# Side-chain swaps in a nanobody against prefoldin subunit beta

A glutamate bordered by helical leucines marked the site studied on prefoldin subunit beta from Aquificota. All structures and binding outcomes reported here were predicted by computation, and none was measured in an assay.

Target sequence: MNNQPTLSESLVLQLQLVRAELEQLERVKEFLKKLEPGRKIYINLGEVMAESNYLEAMQYLEEKEKELRALLLELESKVSASQFKV

Starting nanobody sequence: QVQLQESGGGLVQAGGSLRLTCALSERPSRSSALGWFRQPPGKEREFVASLLWRDGSTHYTDSVKGRFTISRDNAENTLYLQMNSLKTEDTAVYYCAAFRLSLGLGAKLYEYWGQGTQVTVSS

Co-folded model of the target and the binder:
């Protein structure tokens, strides 16, 4: 017996989470723009923390934002497809 | 890795109240969304309520607004669903779920589900 939910019903939480993370990324980028020059910056890569600098950190955040926006579009497309099946 | 266990289900008369509990095996990350889903008899599982762990903001499906409250206890890694003014249409198996977003080498979504707890509302 398969008790797992369908993909469409779980999309609500996934959308809420991805949208919230995009907002958080924007707040982090604004914080970095106001940081004193020369302050140490670290990026959390999951398994390690890497020392970085302003330019590298901004590039990293922009890359993650691009990935999240792509994921958001994918999720929004699935919601539209699910609505047509109802 | 994250395990979720629901409890607090049971039989209750219409108009009554019940509180569901979801125990998590570890503290949710800030990039997590937690929620309750339910599967009524003979129907597909549906969204009930959610909570974003970072700021505690909540969302509800329309049919439960004003009657159900999702909340958390950070100290005990616990999610709650307070259900008031219960109706027979609230009869379902209720599931706790957690979604975590990881940004390491690429954006990935992870989902974790509990086994469910039965809520039965009698007229």
């Amino acid at each position: 017996m398969n008790n797992q939910p369908t993909l469409s019903e779980s999309l609500v939480l996934q959308l809420q989470l991805v949208r919230a993370e995009l907002e958080q990324l924007e707040r982090v980028k604004e914080f970095l723009k106001k940081l004193e020059p020369g302050r140490k910056i670290y990026i959390n890569l999951g398994e390690v923390m890497a020392e970085s600098n302003y330019l590298e950190a901004m590039q990293y955040l922009e890359e993650k934002e691009k990935e999240l926006r792509a994921l958001l579009l994918e999720l929004e497309s699935k919601v539209s497809a699910s609505q047509f099946k109802v | 890795q994250v395990q979720l266990q629901e409890s607090g289900g049971g039989l209750v008369q219409a108009g009554g109240s019940l509180r569901l509990t979801c125990a998590l095996s570890e503290r949710p990350s800030r990039s997590s969304a937690l929620g309750w889903f339910r599967q009524p008899p003979g129907k597909e599982r549906e969204f009930v309520a959610s909570l974003l762990w970072r700021d505690g903001s909540t969302h509800y499906t329309d049919s439960v607004k004003g009657r159900f409250t999702i909340s958390r206890d950070n100290a005990e890694n616990t999610l709650y669903l307070q259900m008031n003014s219960l109706k027979t249409e609230d009869t379902a198996v209720y599931y706790c779920a957690a979604f975590r977003l990881s940004l390491g080498l690429g954006a990935k979504l992870y989902e974790y589900w509990g086994q469910g707890t039965q809520v039965t509302v009698s007229s």

Residues were numbered sequentially along each chain, not by an antibody scheme. At each step, a script made swaps in the best nanobody so far, called the parent. Swapped residues always belonged to the binder.

## Step 1: S32H+R54I

In CDR1, S32 grazed target L17. In CDR2, R54 formed a salt bridge with target E21 and lay against Q24. With S32H+R54I, predicted binding came out weaker than for the parent. I54 kept only Q24, and binder S31 lost its hydrogen bond to E21. These losses probably mattered, although binder R30 took up a salt bridge with E21.

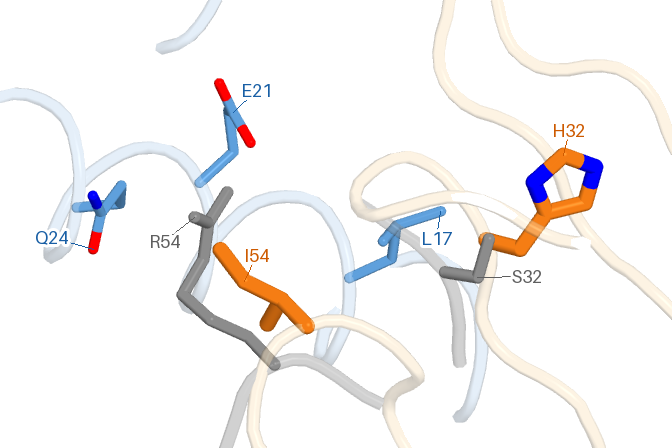
S32H+R54I beside target L17, E21 and Q24, with old side chains gray, new ones orange and target residues blue. These views use one predicted model apiece and draw its polar contacts as dashes; a bond that most other predictions lack is treated as absent in the text.

## Step 2: L101F+L105P

In CDR3, L101 rested against target L17, E21 and L68, while L105 brushed K64. With L101F+L105P, the modelled hold on the target loosened greatly. F101 kept the same neighbours and P105 skimmed target E67, but binder S31 lost its hydrogen bond and framework F47 left target V12 and L13. The ring or the rigid proline may have shifted the binder.

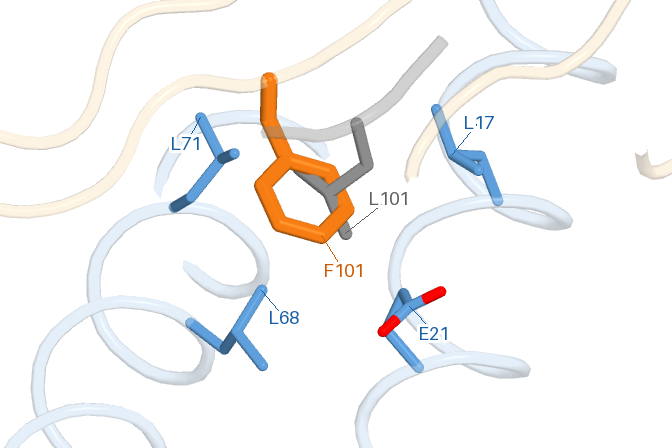
L101F beside target L17, E21, L68 and L71.

## Step 3: L101F

The leucine among target L17, E21 and L68 was next swapped alone. L101F was predicted to destabilize binding. The ring also reached target L71, but binder G104 lost its backbone hydrogen bond to K64, suggesting crowding. The proline had probably deepened the loss in step 2.

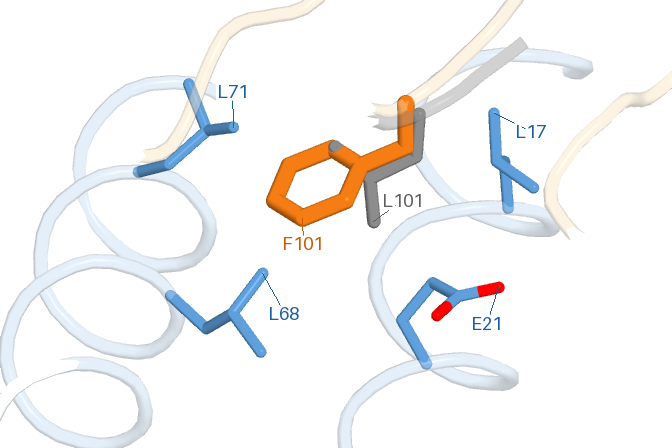
L101F with target L17, E21, L68 and L71.

## Step 4: R54K+L105V

R54 paired with target E21, and L105 lay at the fringe of K64. Once R54K+L105V was made, the binder was expected to grip far more loosely than the parent. K54 hydrogen-bonded to the backbone of target A20 and sat near the like-charged R27, while V105 made no lasting contact. Keeping the charge had not kept the salt bridge, a plausible part of the loss.

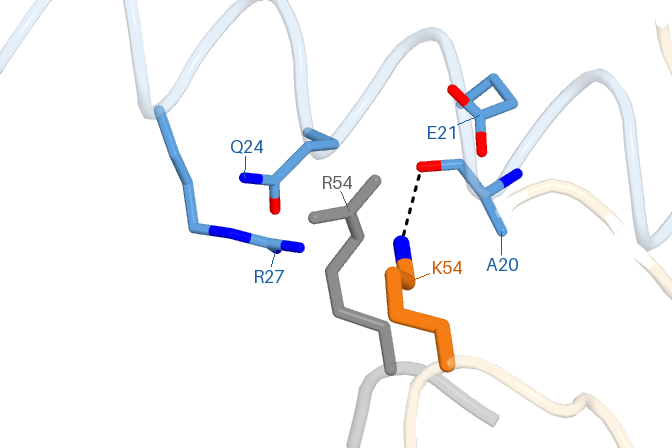
R54K beside target A20, E21, Q24 and R27.

## Step 5: G106Y

G106 in CDR3 only grazed target K64 and E67. The predicted interaction benefited from G106Y, and the variant became the parent. Y106 remained just as peripheral, though binder L103 settled against K64. The contacts explained little, but replacing a flexible glycine may have steadied the loop.

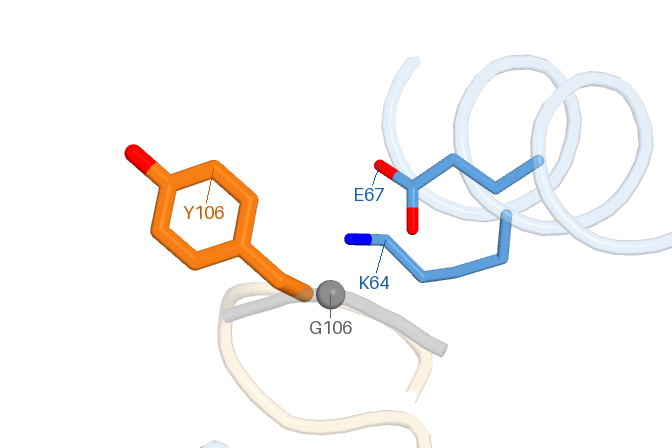
G106Y beside target K64 and E67.

## Step 6: H59N+G104M

H59 in CDR2 lay against target Q16, and the backbone of G104 now hydrogen-bonded to target Y60. Against the parent, H59N+G104M ranked lower for predicted binding. N59 scarcely reached Q16, while M104 met target N44, L45 and G46 but lost the Y60 bond. Either loss could have outweighed the added packing.

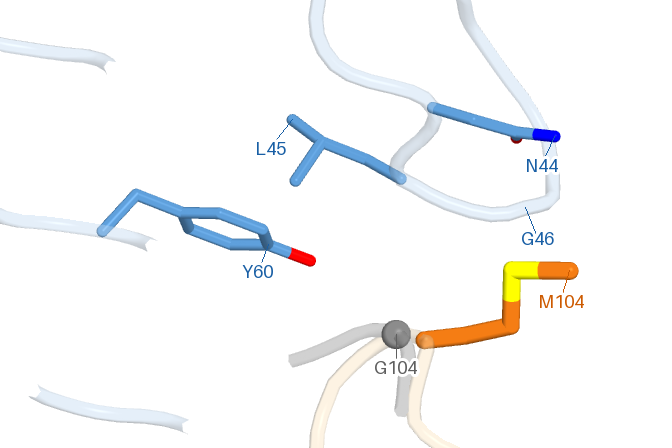
G104M beside target N44, L45, G46 and Y60.

## Step 7: R30H+L105F

R30 in CDR1 brushed target E21, and the backbone of L105 hydrogen-bonded to target K64. With R30H+L105F, computed binding came out about equal to that of the parent, which was retained. H30 stayed marginal, while F105 kept the bond and added contact with target L45. A backbone bond could plausibly survive a change of side chain.

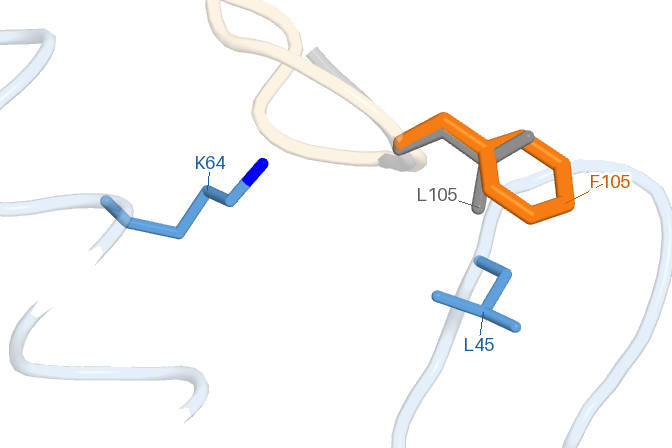
L105F beside target L45 and K64.

## Step 8: A33F+G104Y

A33 in CDR1 touched target L17, and G104 bonded to target Y60. With A33F+G104Y, the predicted hold loosened sharply. F33 spread over target L13, Q16 and L17, and Y104 met L45 and G46, its backbone bond moving to K64. Framework F37 and R45 lost their packing against target E9, suggesting that the added bulk displaced the binder.

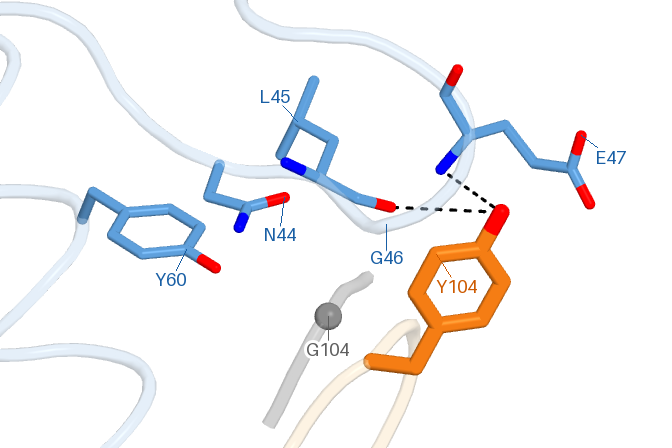
G104Y beside target N44, L45, G46, E47 and Y60.

## Step 9: L101A+A107V

L101 contacted target L17, E21 and L68, while A107 in CDR3 touched target E67 and bonded to it through the backbone. L101A+A107V was predicted to stabilize binding and was carried forward. A101 gave up L68, V107 reached it while keeping the E67 bond, and binder L109 gained target V18 and L71. Redistributing bulk probably seated the loop better, though neither swap was tested alone.

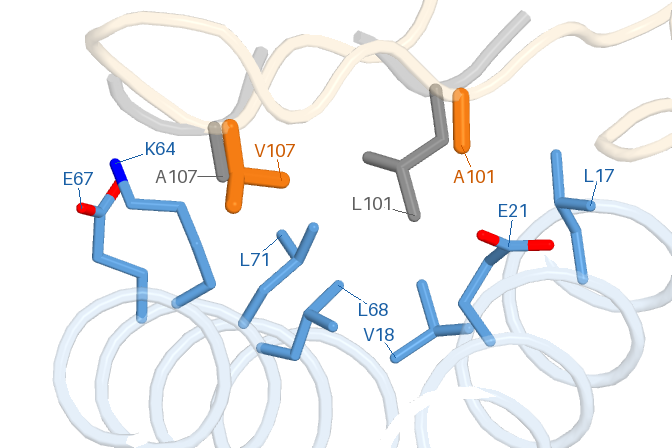
L101A+A107V beside target L17, V18, E21, K64, E67, L68 and L71.

## Step 10: S31N+G104T

S31 in CDR1 hydrogen-bonded to target E21, and G104 to target Y60. Once S31N+G104T was made, the binder was expected to grip more loosely than the parent. N31 touched E21 without bonding. T104 kept its bond and met target L45 and G46, while binder L103 moved off L68. The missing hydrogen bond or the shifted loop may have been responsible.

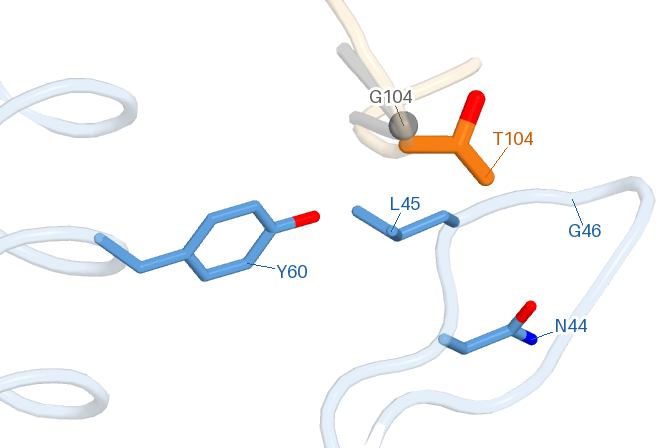
G104T beside target N44, L45, G46 and Y60.

## Step 11: A33V+L103M

A33 touched target L17, and L103 in CDR3 lay against target K64 and L68. The modelled interaction was essentially unaffected by A33V+L103M, so the parent stood. V33 added target L13, while M103 kept L68, traded K64 for E21 and formed a backbone bond to Y60. Contacts lost by binder S50 and L52 may have offset the gains.

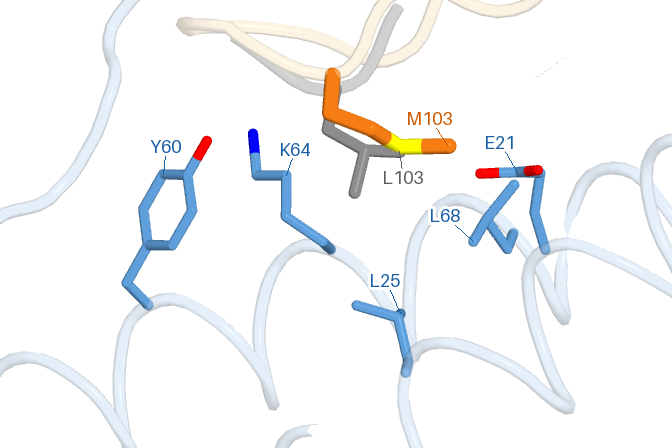
L103M beside target E21, L25, Y60, K64 and L68.

## Step 12: L103M

The leucine against target K64 and L68 was then swapped alone. L103M ranked about level with the parent for predicted binding and was not kept. M103 again touched target E21 and L68, so either flexible hydrophobic side chain seemed adequate. By inference, A33V had also been roughly neutral.

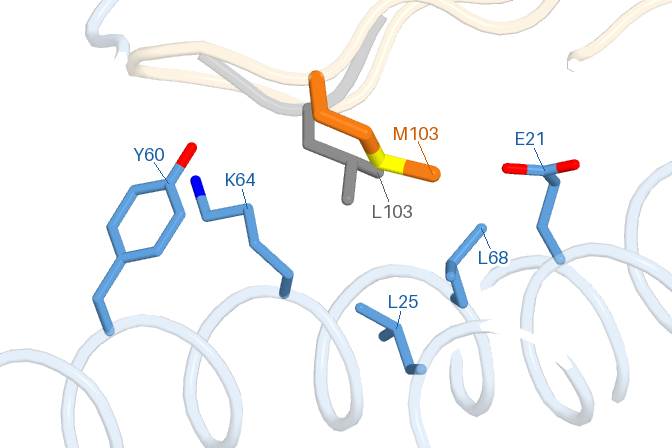
L103M with target E21, L25, Y60, K64 and L68.

## Step 13: R54Y

R54 paired with target E21 and touched Q24, but now also lay near the positive R27. With R54Y, predicted binding came out weaker than for the parent. Y54 met target A20 and Q24 and hydrogen-bonded to E23. The salt bridge had apparently been worth more than these contacts and the relief from repulsion.

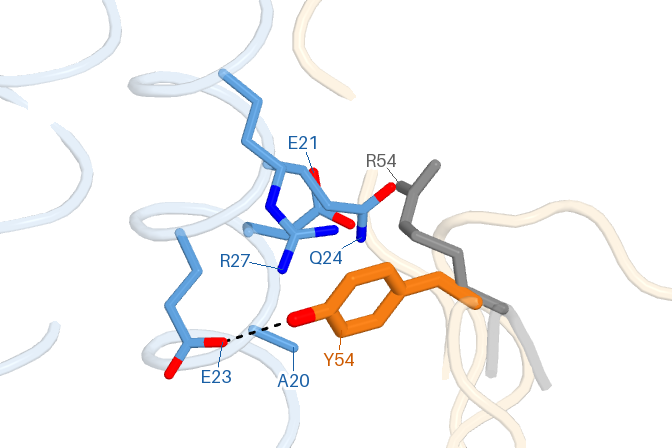
R54Y beside target A20, E21, E23, Q24 and R27.

## Step 14: L103I+G104P

L103 contacted target K64 and L68, and G104 bonded to target Y60. With L103I+G104P, the computed hold loosened greatly. I103 left L68 for E21, and P104 met target L45 and G46. Both made backbone bonds to K64 and the Y60 bond remained, so contacts explained little. A branched residue beside proline may have strained the loop.

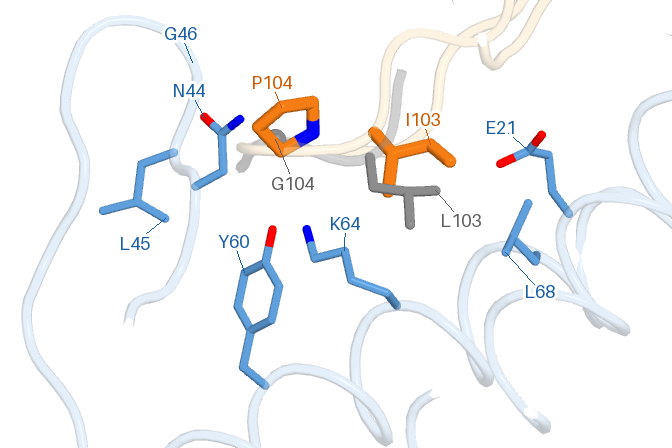
L103I+G104P beside target E21, N44, L45, G46, Y60, K64 and L68.

## Step 15: S31I+L105Q

S31 hydrogen-bonded to target E21, while L105 now touched target L45 besides bonding to K64. S31I+L105Q was predicted to be strongly destabilizing for binding. I31 made no lasting contact, and Q105 kept only its backbone bond. Removing a hydroxyl from a polar contact and a leucine from a hydrophobic one may both have been costly.

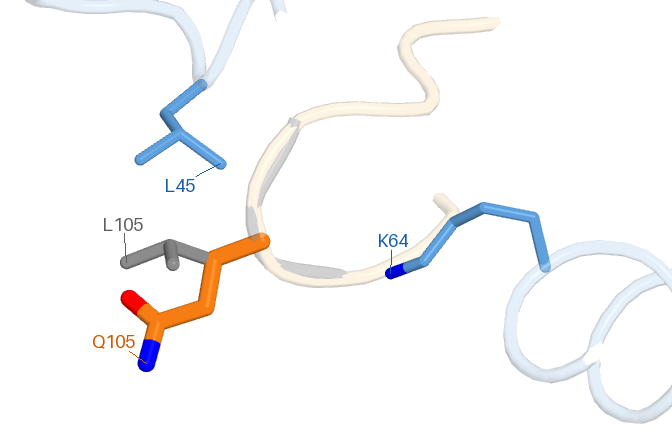
L105Q beside target L45 and K64.

## Step 16: Y106S

Y106 skimmed target K64 and E67. Once Y106S was made, the binder was expected to grip about as tightly as the parent, which kept its tyrosine. S106 made the same faint contacts. The gain in step 5 therefore probably came from replacing glycine rather than from the ring.

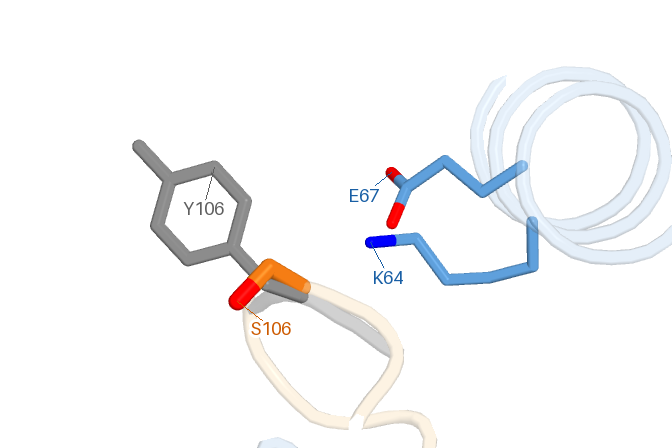
Y106S beside target K64 and E67.

## Step 17: S31L

S31, hydrogen-bonded to target E21, was swapped alone. The predicted interaction suffered badly with S31L. L31 touched E21 but could not bond to it, and binder L109 lost target V18. As with asparagine and isoleucine, a larger side chain seemed a poor substitute for a small hydroxyl beside the carboxylate.

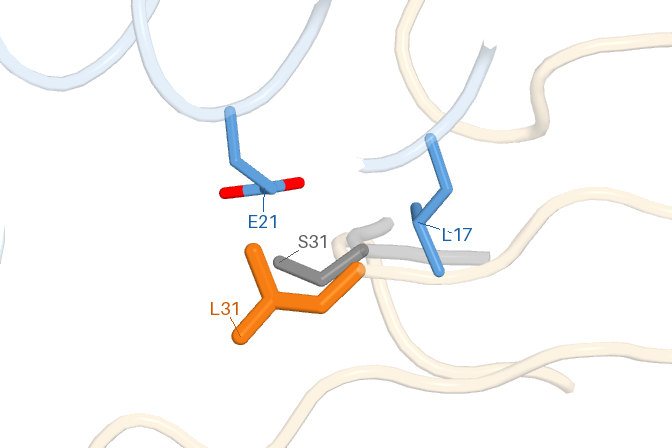
S31L beside target L17 and E21.

## Step 18: F99Q+E111T

In CDR3, F99 covered target S10, L13 and Q14, while E111 grazed P5 and Q14. Against the parent, F99Q+E111T ranked far lower for predicted binding. Q99 merely brushed target L17 and T111 brushed Q4, while binder A33, F37 and S50 lost contacts. A polar amide was probably ill suited to this leucine-rich helix face.

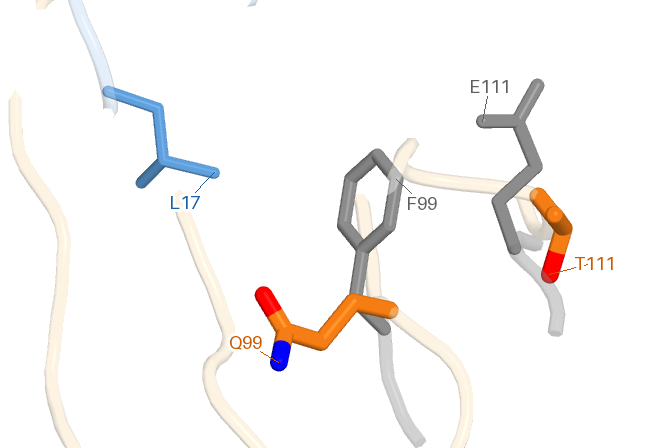
F99Q+E111T beside target L17, with the old binder laid onto the new pose.

## Step 19: F99V+E111K

F99 again started against target S10, L13 and Q14, with E111 at the edge of P5 and Q14. With F99V+E111K, predicted binding came out stronger than for the parent, and both swaps were kept. V99 touched target L13, Q14 and L17, K111 lay against Q14, and framework W113 gained S10. A compact hydrophobic residue may have fitted the helix better, but the lysine could also have contributed.

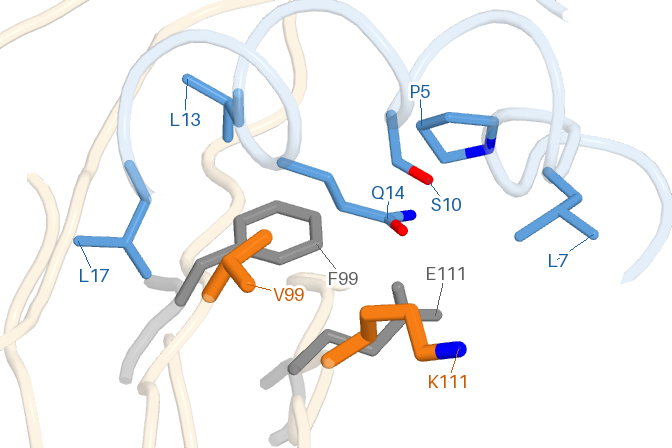
F99V+E111K beside target P5, L7, S10, L13, Q14 and L17.

## Final design and target preferences

The best design combined F99V+L101A+G106Y+A107V+E111K. Its predicted binding was far better than that of the starting nanobody, and its interface was modelled with confidence.

Final sequence: QVQLQESGGGLVQAGGSLRLTCALSERPSRSSALGWFRQPPGKEREFVASLLWRDGSTHYTDSVKGRFTISRDNAENTLYLQMNSLKTEDTAVYYCAAVRASLGLYVKLYKYWGQGTQVTVSS

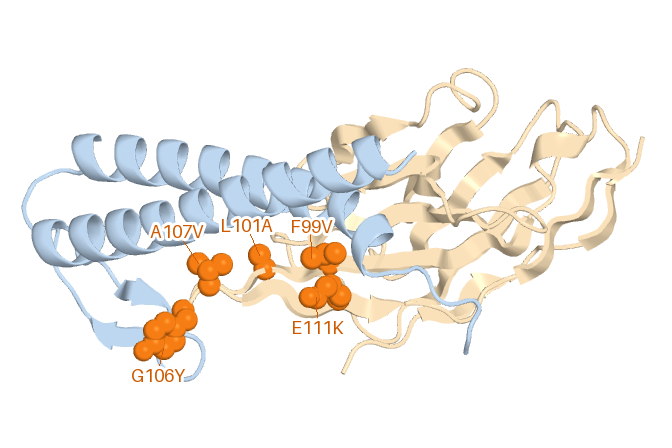
The final complex, with the target pale blue, the binder pale orange and side chains that differ from the start as orange spheres.

At target E21, the predictions favored a hydrogen bond from binder S31 and a salt bridge from R54. Every variant that replaced either residue ranked lower, including those with a single swap.

Along target L13 and L17, they favored compact hydrophobic residues: alanine or valine at binder position 33, V99 and A101. Framework F37, F47 and W113 covered the adjoining surface, and S50 and H59 met target Q16. Binder L103 or M103, V107 and L109 covered the patch formed by target V18, L68 and L71, while K111 lay against Q14.

Near target Y60, K64 and E67, the predictions favored a CDR3 that bonded through its backbone, with glycine at 104, leucine or phenylalanine at 105, and tyrosine or serine rather than glycine at 106. They disfavored a ring at 101 and, on evidence from paired swaps only, a ring at 33, glutamine at 99 or 105, proline at 105 and every replacement tried for G104. Added contacts often failed to improve predicted binding when existing ones were disturbed.